# Nanobody variants against a phage protein

The target is a phage protein: MKPSDDYYYQLDAAYQRKVDWQAGYEIALDEVAMEIDNDLKQGDQTHYHELTEMLCDNDNFWLAIGSGASYEPYRQEAIKKIAKRELHARMNDYDPD

The starting nanobody, numbered sequentially along its chain: EVQLVESGGGLVQPGGSLTLSCAASGFTLSIQIMAWYRQAPGKKRELVAGISFFGRTMYDDSVKGRFTISRDNAKNSVYLQMNSLRAEDTAVYYCARINLYTDPPEDNVWGQGTLVTVSS

In silico complex, binder last:
């Protein structure tokens, strides 16, 4: 039995665990982003100020509203950034009893 | 009732100045993005200047250095100081509240407009 076969099996398994972790992270990120988006659409102001600040700092937002084009891509990008911080904050606040 | 009312338009000579005012009612400016647009005859409405509730401003390149947007939360009003006016600034000027709660930009609140004419 050649050691190289076992070595490649270990690398493949480690790569698969990384892919699985990344997929789970992206699912969680999308869920938090949808939660924030739904809250904003219902008039919840928890993230409204932060979203507004991020959009006003983005020249592409101003170009879109000036031309009558949709700014939704920039709004969604900003929501995902907020969601990333929220997700990481929730992960850091976990306290298993 | 949510309403924006522009005022201060008029006839002015090239190189002159005007101050436009936008009075808001039915809501407070304290958390709003406000903007001035203009529309010349036969042309699309275009963004002139924007201001956030925390003071960030944005200007179209054609008006930078000549126009200044400002807000006064105590008077619930937004202003556009227009200096060094040119014939190409002739347009109906509109005040708008930018809607960030939903996707469609057509859900902005618009005023009725005020006409600025720059002519010798």
């Amino acid at each position: 039995m050649k050691p190289s076969d076992d070595y490649y099996y270990q690398l493949d398994a480690a790569y698969q665990r990384k892919v699985d972790w990344q997929a789970g992270y992206e699912i969680a990120l999308d869920e938090v982003a949808m939660e924030i988006d739904n809250d904003l659409k219902q008039g919840d102001q928890t993230h409204y100020h932060e979203l507004t600040e991020m959009l006003c700092d983005n020249d592409n937002f101003w170009l879109a509203i000036g031309s009558g084009a949709s700014y939704e891509p920039y709004r969604q990008e900003a929501i995902k950034k907020i969601a990333k911080r929220e997700l990481h904050a929730r992960m850091n606040d976990y306290d298993p009893d | 009732e949510v309403q924006l009312v522009e005022s201060g338009g008029g006839l002015v000579q090239p190189g002159g100045s005007l101050t436009l005012s936008c009075a808001a009612s039915g809501f407070t400016l304290s958390i709003q993005i406000m903007a001035w647009y203009r529309q010349a005859p036969g042309k699309k409405r275009e963004l002139v200047a924007g201001i956030s509730f925390f003071g960030r401003t944005m200007y179209d390149d054609s008006v930078k250095g000549r126009f200044t947007i400002s807000r006064d939360n105590a008077k619930n009003s937004v202003y556009l100081q227009m200096n060094s006016l040119r014939a190409e600034d002739t347009a109906v000027y509109y005040c708008a509240r930018i809607n960030l709660y939903t996707d469609p930009p057509e859900d902005n609140v618009w005023g009725q407009g005020t006409l600025v004419t720059v002519s010798s």

Every structure and outcome here is a computed prediction rather than a measurement.

## Gln32Asp/Ile33Leu/Pro104Ser

The binder with Gln32Asp/Ile33Leu/Pro104Ser is a far stronger predicted hit than the start and becomes the current lead. In CDR1, Leu33 keeps the hydrophobic patch of target Cys56, Phe61 and Trp62 but leaves Thr52. Binder Asp32 makes no lasting contact, and Ser104 in CDR3 only grazes target Tyr71.

The gains lie elsewhere, notably at binder Tyr101, which now meets target Gln45 and the backbone of Lys41. Removing the proline may let CDR3 settle differently, though none of the mutations is isolated.

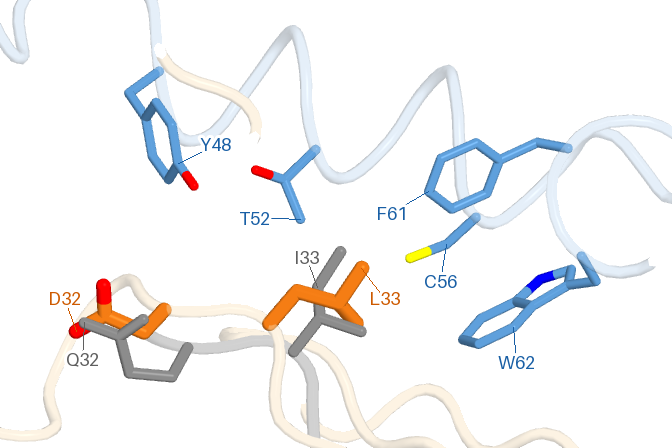
Ile33Leu and Gln32Asp, old side chains in gray and new in orange, with target Tyr48, Cys56, Phe61 and Trp62 in blue. In every panel, a dashed line is a polar contact in that particular model; the description keeps to bonds found in a majority of the models.

## Leu33Ile/Phe53Pro/Phe54Gly

It seems from the prediction that Leu33Ile/Phe53Pro/Phe54Gly binds more strongly than the current lead, which it replaces. Binder Ile33 recovers target Thr52. In CDR2, Pro53 lies against target His49 and Thr52, where phenylalanine reached only His49, and Gly54 trades packing on target Glu53 for a backbone hydrogen bond. Compact residues may fit this helix better than two aromatic rings.

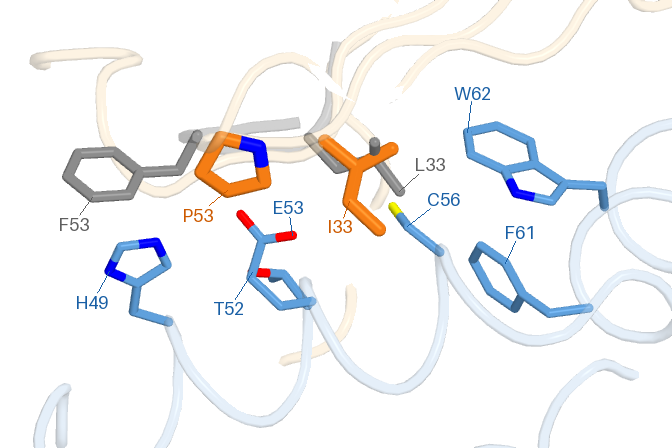
Leu33Ile and Phe53Pro with target His49, Thr52, Glu53 and Cys56.

## Pro53Ser/Asn99Val/Leu100Arg

For Pro53Ser/Asn99Val/Leu100Arg, the predicted call is far worse, and the lead stands. Leu100 in CDR3 fills a pocket lined by target Tyr48, Thr52, Leu55, Phe61 and Tyr71, whereas arginine merely brushes Tyr48. Binder Val99 also lacks the backbone hydrogen bond to target Tyr71. Binder Ser53 finds hydrogen bonds to target His49 and Glu53, but these probably cannot repay an emptied hydrophobic pocket.

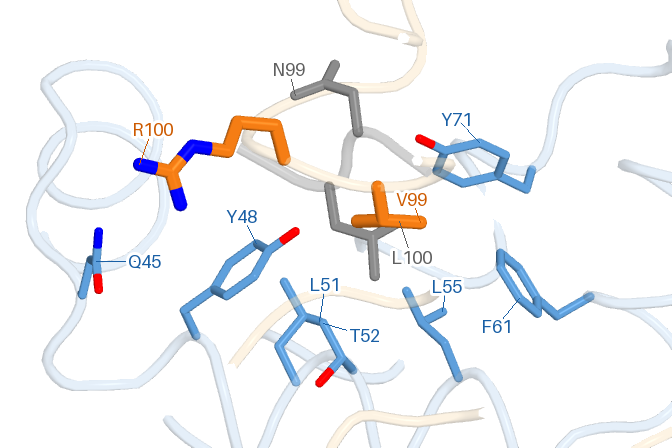
Leu100Arg and Asn99Val with target Tyr48, Leu55, Phe61 and Tyr71.

## Ile31Asn/Ile33Leu

So here's the deal with Ile31Asn/Ile33Leu: it is predicted to bind better, and it becomes the current lead. Binder Ile31 rests against target Gln45, Tyr48 and His49, while Asn31 instead hydrogen-bonds to His49, which plausibly suits this polar patch. Binder Leu33 again gives up target Thr52, and in CDR3, Thr102 and Ser104 gain backbone hydrogen bonds to target Tyr71. Swaps in both directions at position 33 have accompanied gains, so neither isomer is clearly preferred.

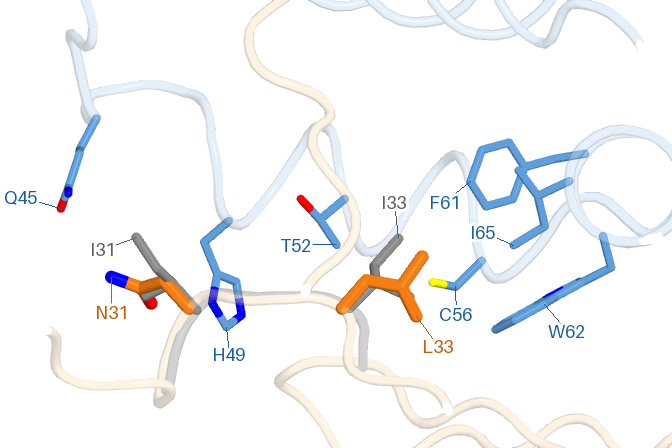
Ile33Leu and Ile31Asn with target His49, Cys56, Phe61 and Trp62.

## Leu33Phe/Ser52Asn

The binder with Leu33Phe/Ser52Asn is a far weaker predicted hit than the current lead. Its Phe33 keeps target Cys56 and Phe61 but exchanges Trp62 for Ile65, while its Asn52 makes the same contacts as serine. The hydrogen bonds from binder Asn31 and Gly54 to target His49 and Glu53 disappear, suggesting that the added bulk displaces both loops.

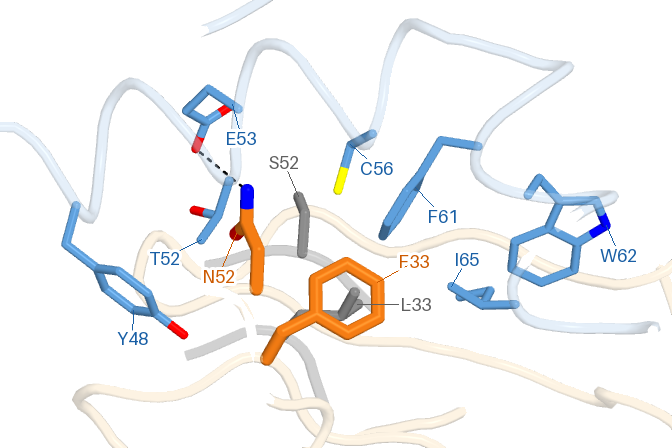
Leu33Phe and Ser52Asn with target Glu53, Cys56, Trp62 and Ile65.

## Tyr101Asn/Ser104Pro/Pro105Tyr

As modelled, Tyr101Asn/Ser104Pro/Pro105Tyr seems to bind much less strongly than the current lead. Binder Tyr101 spans target Leu40, Gly43, Gln45 and Tyr48 and hydrogen-bonds to Gln45. The shorter asparagine loses Gly43 and Gln45. Binder Pro104 forfeits the backbone bond to target Tyr71, and the new contacts of Tyr105 around target Ala64, Gly68 and Ala69 evidently do not compensate.

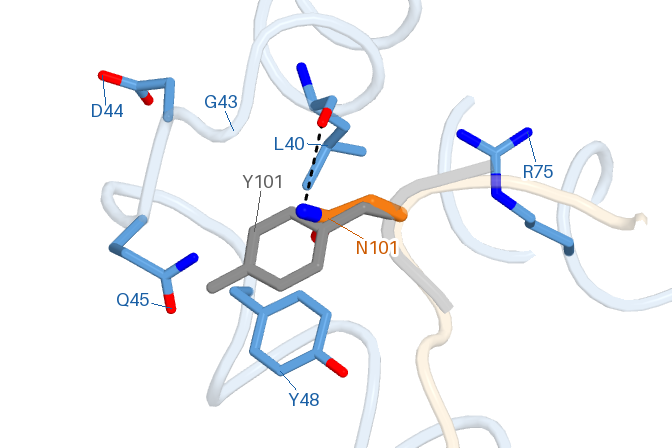
Tyr101Asn with target Leu40, Gly43, Gln45 and Tyr48.

## Gly50Lys/Tyr101Val

The computed call on Gly50Lys/Tyr101Val is far worse. Binder Val101 leans on target Lys41 and abandons the surface that tyrosine covers. In CDR2, Lys50 presses against target Trp62, which glycine hardly reaches, but binder Leu33 loses that same ring. Either the missing aromatic or a long, charged chain beside a hydrophobic patch could be responsible.

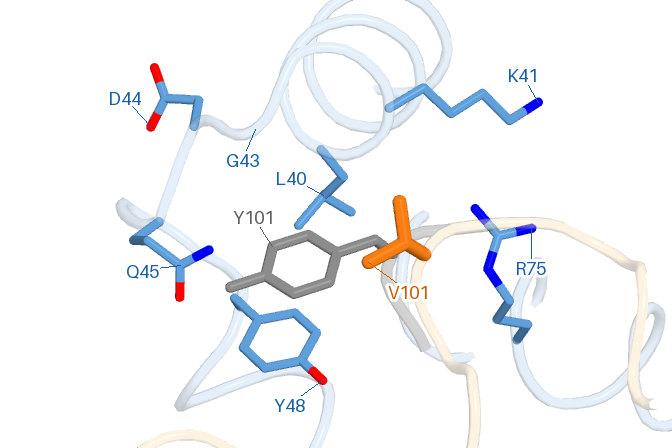
Tyr101Val with target Leu40, Lys41, Gln45 and Tyr48.

## Ile98Leu/Tyr101Asn/Ser104Asp

Here's the deal with Ile98Leu/Tyr101Asn/Ser104Asp: predicted binding is much worse. Binder positions 98 and 104 lose their backbone hydrogen bonds to target Tyr48 and Tyr71. Binder Asn101 hydrogen-bonds to target Leu40 and Arg75 but no longer covers Gly43, Gln45 or Tyr48. CDR3 appears to loosen at several points at once.

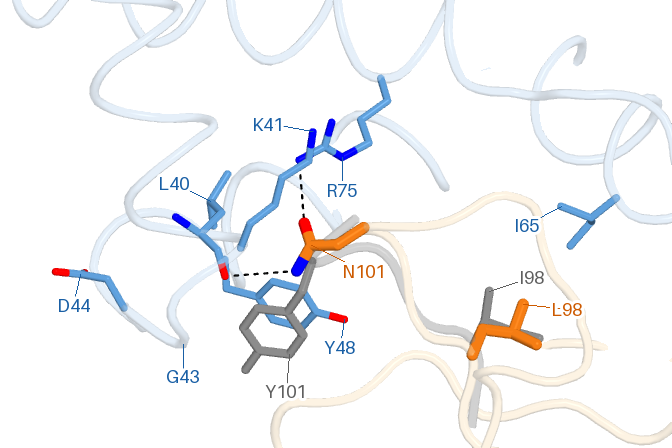
Tyr101Asn and Ile98Leu with target Leu40, Tyr48, Ile65 and Arg75.

## Ser30Ile/Asn31Gly/Asn99Val

The binder with Ser30Ile/Asn31Gly/Asn99Val is a weaker predicted hit than the current lead. With glycine at 31, the hydrogen bond to target His49 is gone. Binder position 30 stays peripheral, and Val99 keeps its backbone bond to target Tyr71. The missing Asn31 amide is a plausible cause, although binder Thr102 and Ser104 also lose backbone bonds.

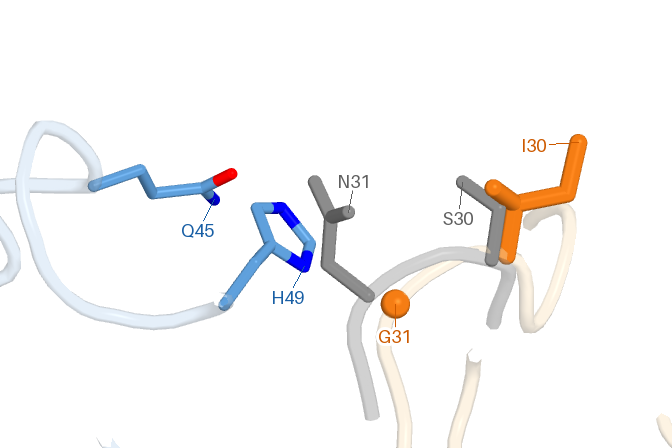
Asn31Gly and Ser30Ile with target Gln45 and His49.

## Tyr101Glu/Thr102Tyr

It seems that Tyr101Glu/Thr102Tyr binds less strongly than the current lead in the prediction. Binder Glu101 retains target Leu40 and Tyr48 but not Gly43 or Gln45. Binder Tyr102 stays against target Lys41 while losing the backbone bond to Arg75. The drop is milder than for the earlier Tyr101 variants, perhaps helped by a new hydrogen bond from binder Arg97 to target Tyr48, but the accompanying mutations differ too.

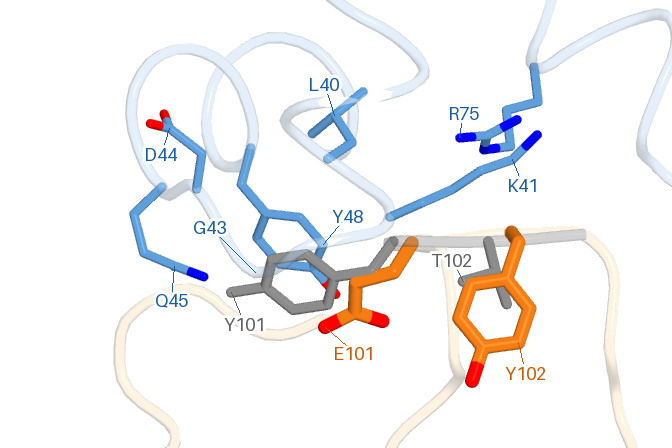
Tyr101Glu and Thr102Tyr with target Leu40, Lys41, Tyr48 and Arg75.

## Gly50Met/Gly54Tyr

Gly50Met/Gly54Tyr gets a predicted call of far worse. Both CDR2 side chains add contacts, Met50 with target Trp62 and Ile65, and Tyr54 with target Cys56 and Asp57. However, binder positions 52 and 54 lose their hydrogen bonds to target Glu53, and framework Tyr37 loses its bond to the backbone of target Ile65. The glycines probably allow a close approach that larger residues prevent.

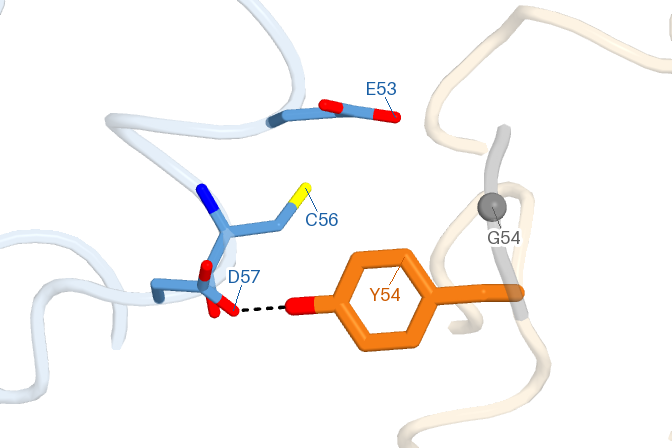
Gly54Tyr with target Glu53, Cys56 and Asp57.

## Leu100Met/Ser104Phe

With Leu100Met/Ser104Phe, the upshot is much worse predicted binding. Binder Met100 keeps the pocket contacts except target Thr52. Binder Phe104 loses the backbone bond to target Tyr71, and Asn31 in CDR1 lets go of target His49. These modest changes do not fully explain so large a drop.

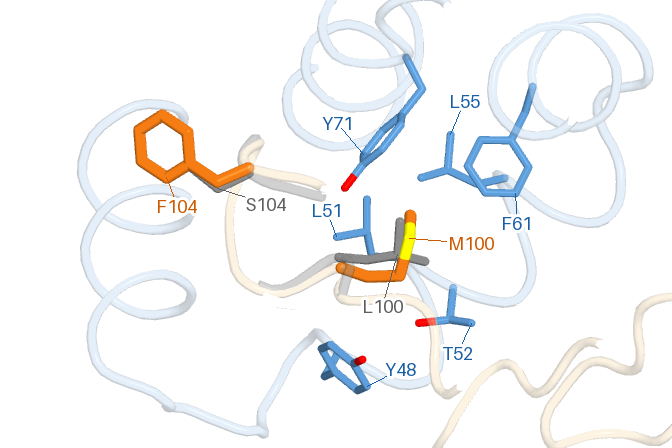
Leu100Met and Ser104Phe with target Thr52, Leu55, Phe61 and Tyr71.

## Thr102Glu/Asp103Asn/Ser104Pro

The binder with Thr102Glu/Asp103Asn/Ser104Pro is a far weaker predicted hit than the current lead. Its Asn103 removes a negative charge beside target Glu72, which should help in principle. But binder Glu102 loses target Lys41 and Arg75, and Pro104 comes away from target Tyr71. Proline restricts the backbone and has no amide hydrogen, so it may be ill suited to this stretch of CDR3.

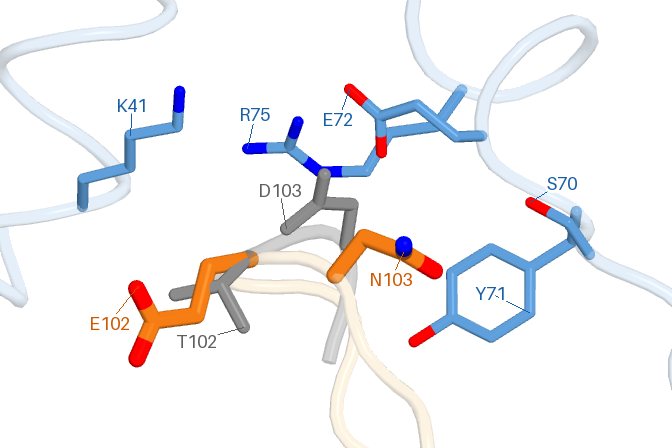
Thr102Glu and Asp103Asn with target Lys41, Tyr71, Glu72 and Arg75.

## Pro53Arg/Tyr101Val

Pro53Arg/Tyr101Val appears, as computed, to bind much less strongly than the current lead. Binder Arg53 keeps target His49 and gains a backbone bond to Glu53, but leaves Thr52. Binder Val101 touches only target Lys41. Both valine variants lose the broad footprint of tyrosine, which points to position 101 without isolating it.

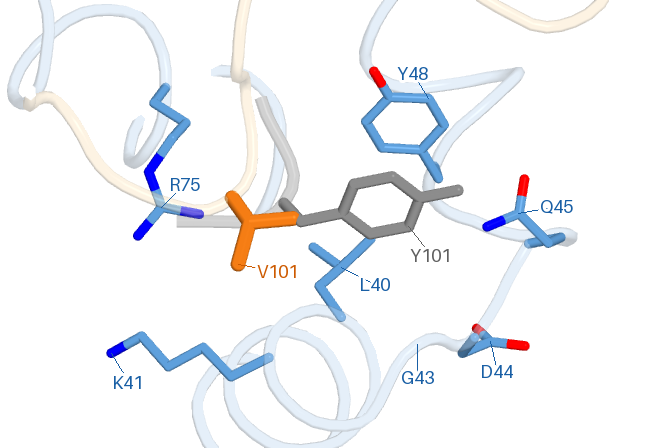
Tyr101Val with target Leu40, Lys41, Gln45 and Arg75.

## Gly50Leu/Leu100Asp

For Gly50Leu/Leu100Asp, the predicted call is far worse. Binder Asp100 holds on to target Tyr48 but loses Thr52, Leu55, Phe61 and Tyr71, as one might expect of a short carboxylate in a greasy pocket. Binder Leu50 spreads over target Cys56, Phe61, Trp62 and Ile65, apparently competing with binder Leu33, which loses part of that patch.

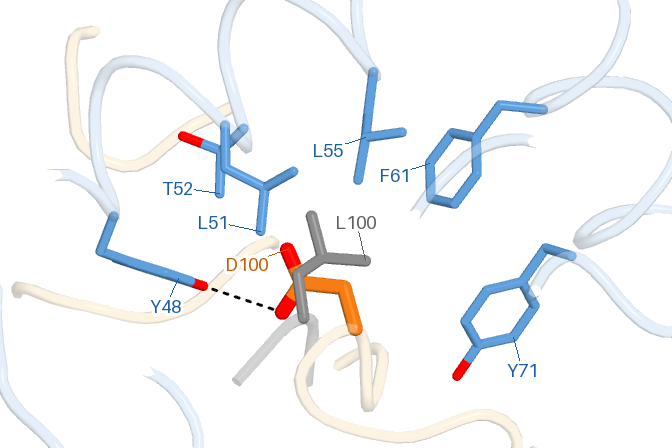
Leu100Asp with target Tyr48, Thr52, Leu55 and Phe61.

## Asn31Trp/Leu100Trp/Asp103Arg

Here's how Asn31Trp/Leu100Trp/Asp103Arg comes out: it is predicted to bind much worse. Binder Trp100 reaches further, to target Leu40 and Leu51, but drops Tyr71, and the neighbouring binder Tyr101 loses target Leu40 and Gly43. That suggests crowding. Binder Arg103 forms a salt bridge with target Glu72 but approaches the like-charged Lys41, while Trp31 in CDR1 swaps the hydrogen bond to target His49 for packing.

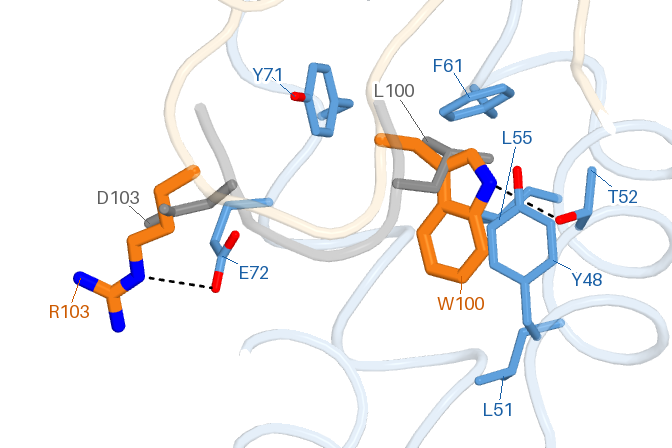
Leu100Trp and Asp103Arg with target Tyr48, Leu51, Tyr71 and Glu72.

## Asn99Ile/Leu100Glu/Asp103Trp

The binder with Asn99Ile/Leu100Glu/Asp103Trp is a far weaker predicted hit than the current lead. Its Glu100 hydrogen-bonds to target Tyr48 and Thr52 but loses Phe61 and Tyr71, and its Tyr101 slips off target Gly43 and Gln45. Binder Ile99 and Trp103 keep their predecessors' partners, so a charge in the pocket is the likeliest cost.

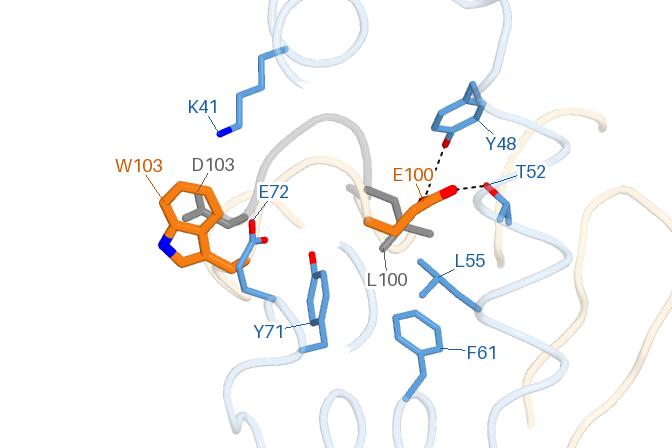
Leu100Glu and Asp103Trp with target Tyr48, Thr52, Phe61 and Glu72.

## Asn31Ser/Asn99Ile

It seems from the prediction that Asn31Ser/Asn99Ile binds less strongly than the current lead. Binder Ser31 makes no hydrogen bond to target His49, perhaps because it is too short. Binder Ile99 keeps its backbone bond to target Tyr71, yet Thr102, Ser104 and Pro105 further along CDR3 lose contacts. This echoes Ser30Ile/Asn31Gly/Asn99Val, and either asparagine could matter.

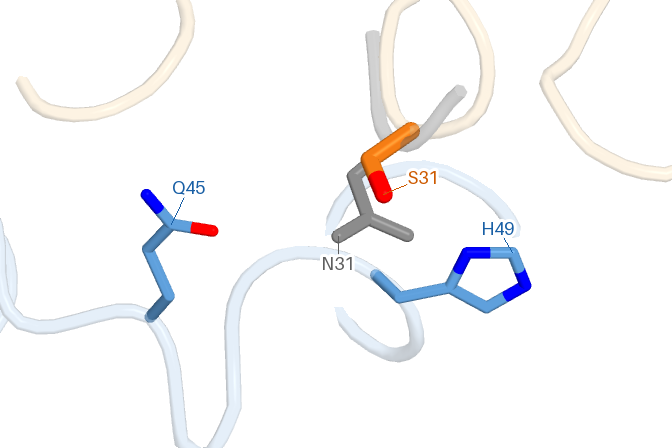
Asn31Ser with target Gln45 and His49.

## Ile98Leu/Tyr101Asn

The computed call on Ile98Leu/Tyr101Asn is far worse. Binder Leu98 keeps the backbone bond to target Tyr48, but Asn101 again falls short of target Gly43 and Gln45. Binder Asn31, Thr102 and Ser104 also lose hydrogen bonds. The pair therefore produces a large drop even without the Ser104Asp that accompanied it earlier.

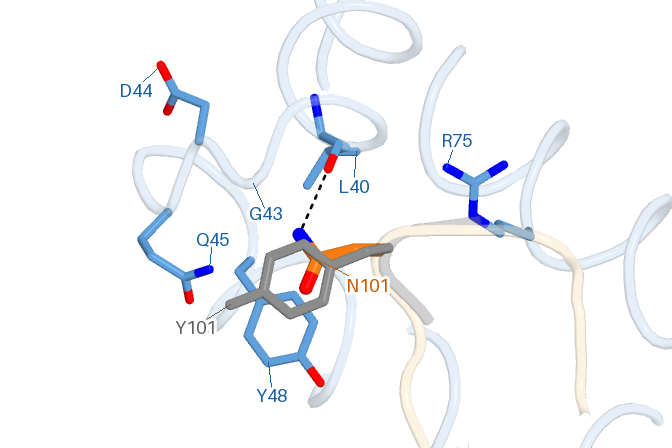
Tyr101Asn with target Gly43, Gln45, Tyr48 and Arg75.

## The overall best and what the target wants

The best design is the lead established by Ile31Asn/Ile33Leu. It differs from the start by Ile31Asn/Gln32Asp/Ile33Leu/Phe53Pro/Phe54Gly/Pro104Ser and is predicted to bind far better, with a confidently modelled interface.

Its sequence: EVQLVESGGGLVQPGGSLTLSCAASGFTLSNDLMAWYRQAPGKKRELVAGISPGGRTMYDDSVKGRFTISRDNAKNSVYLQMNSLRAEDTAVYYCARINLYTDSPEDNVWGQGTLVTVSS

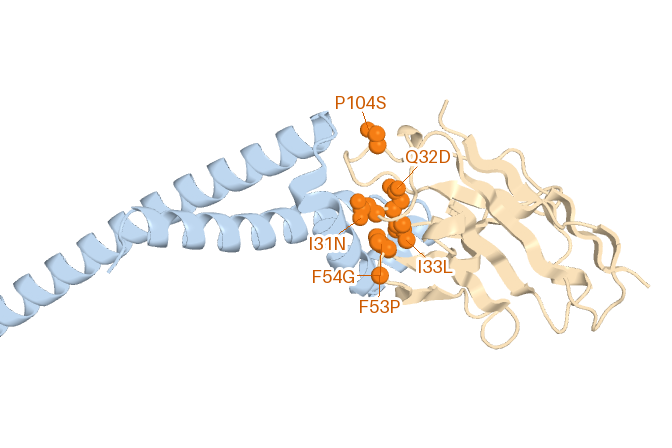
The whole final complex, target in pale blue and binder in pale orange, with side chains that differ from the start as orange spheres.

The predictions favor a CDR3 anchored by Leu100 and Tyr101. Position 100 wants a medium aliphatic side chain for the pocket of target Tyr48, Thr52, Leu55, Phe61 and Tyr71. Position 101 wants an aromatic ring that covers target Leu40 and Tyr48 and can hydrogen-bond to Gln45. Around them, binder Ile98, Asn99, Thr102 and Ser104 support backbone bonds to target Tyr48, Tyr71 and Arg75.

In CDR1, the predictions favor asparagine at 31 for target His49, and leucine or isoleucine at 33 for target Cys56, Phe61 and Trp62. CDR2 does best when compact, with Gly50, Ser52, Pro53 and Gly54. Binder Tyr37, Leu47, Arg56 and Met58 also make contact but are never varied.

Variants fare worse with charge or extra bulk at binder position 100, any tested replacement of Tyr101, proline at 104, or large residues at 50 and 54, even when the new side chain adds contacts. Because the mutations always come in groups, these preferences remain inferences from recurring patterns.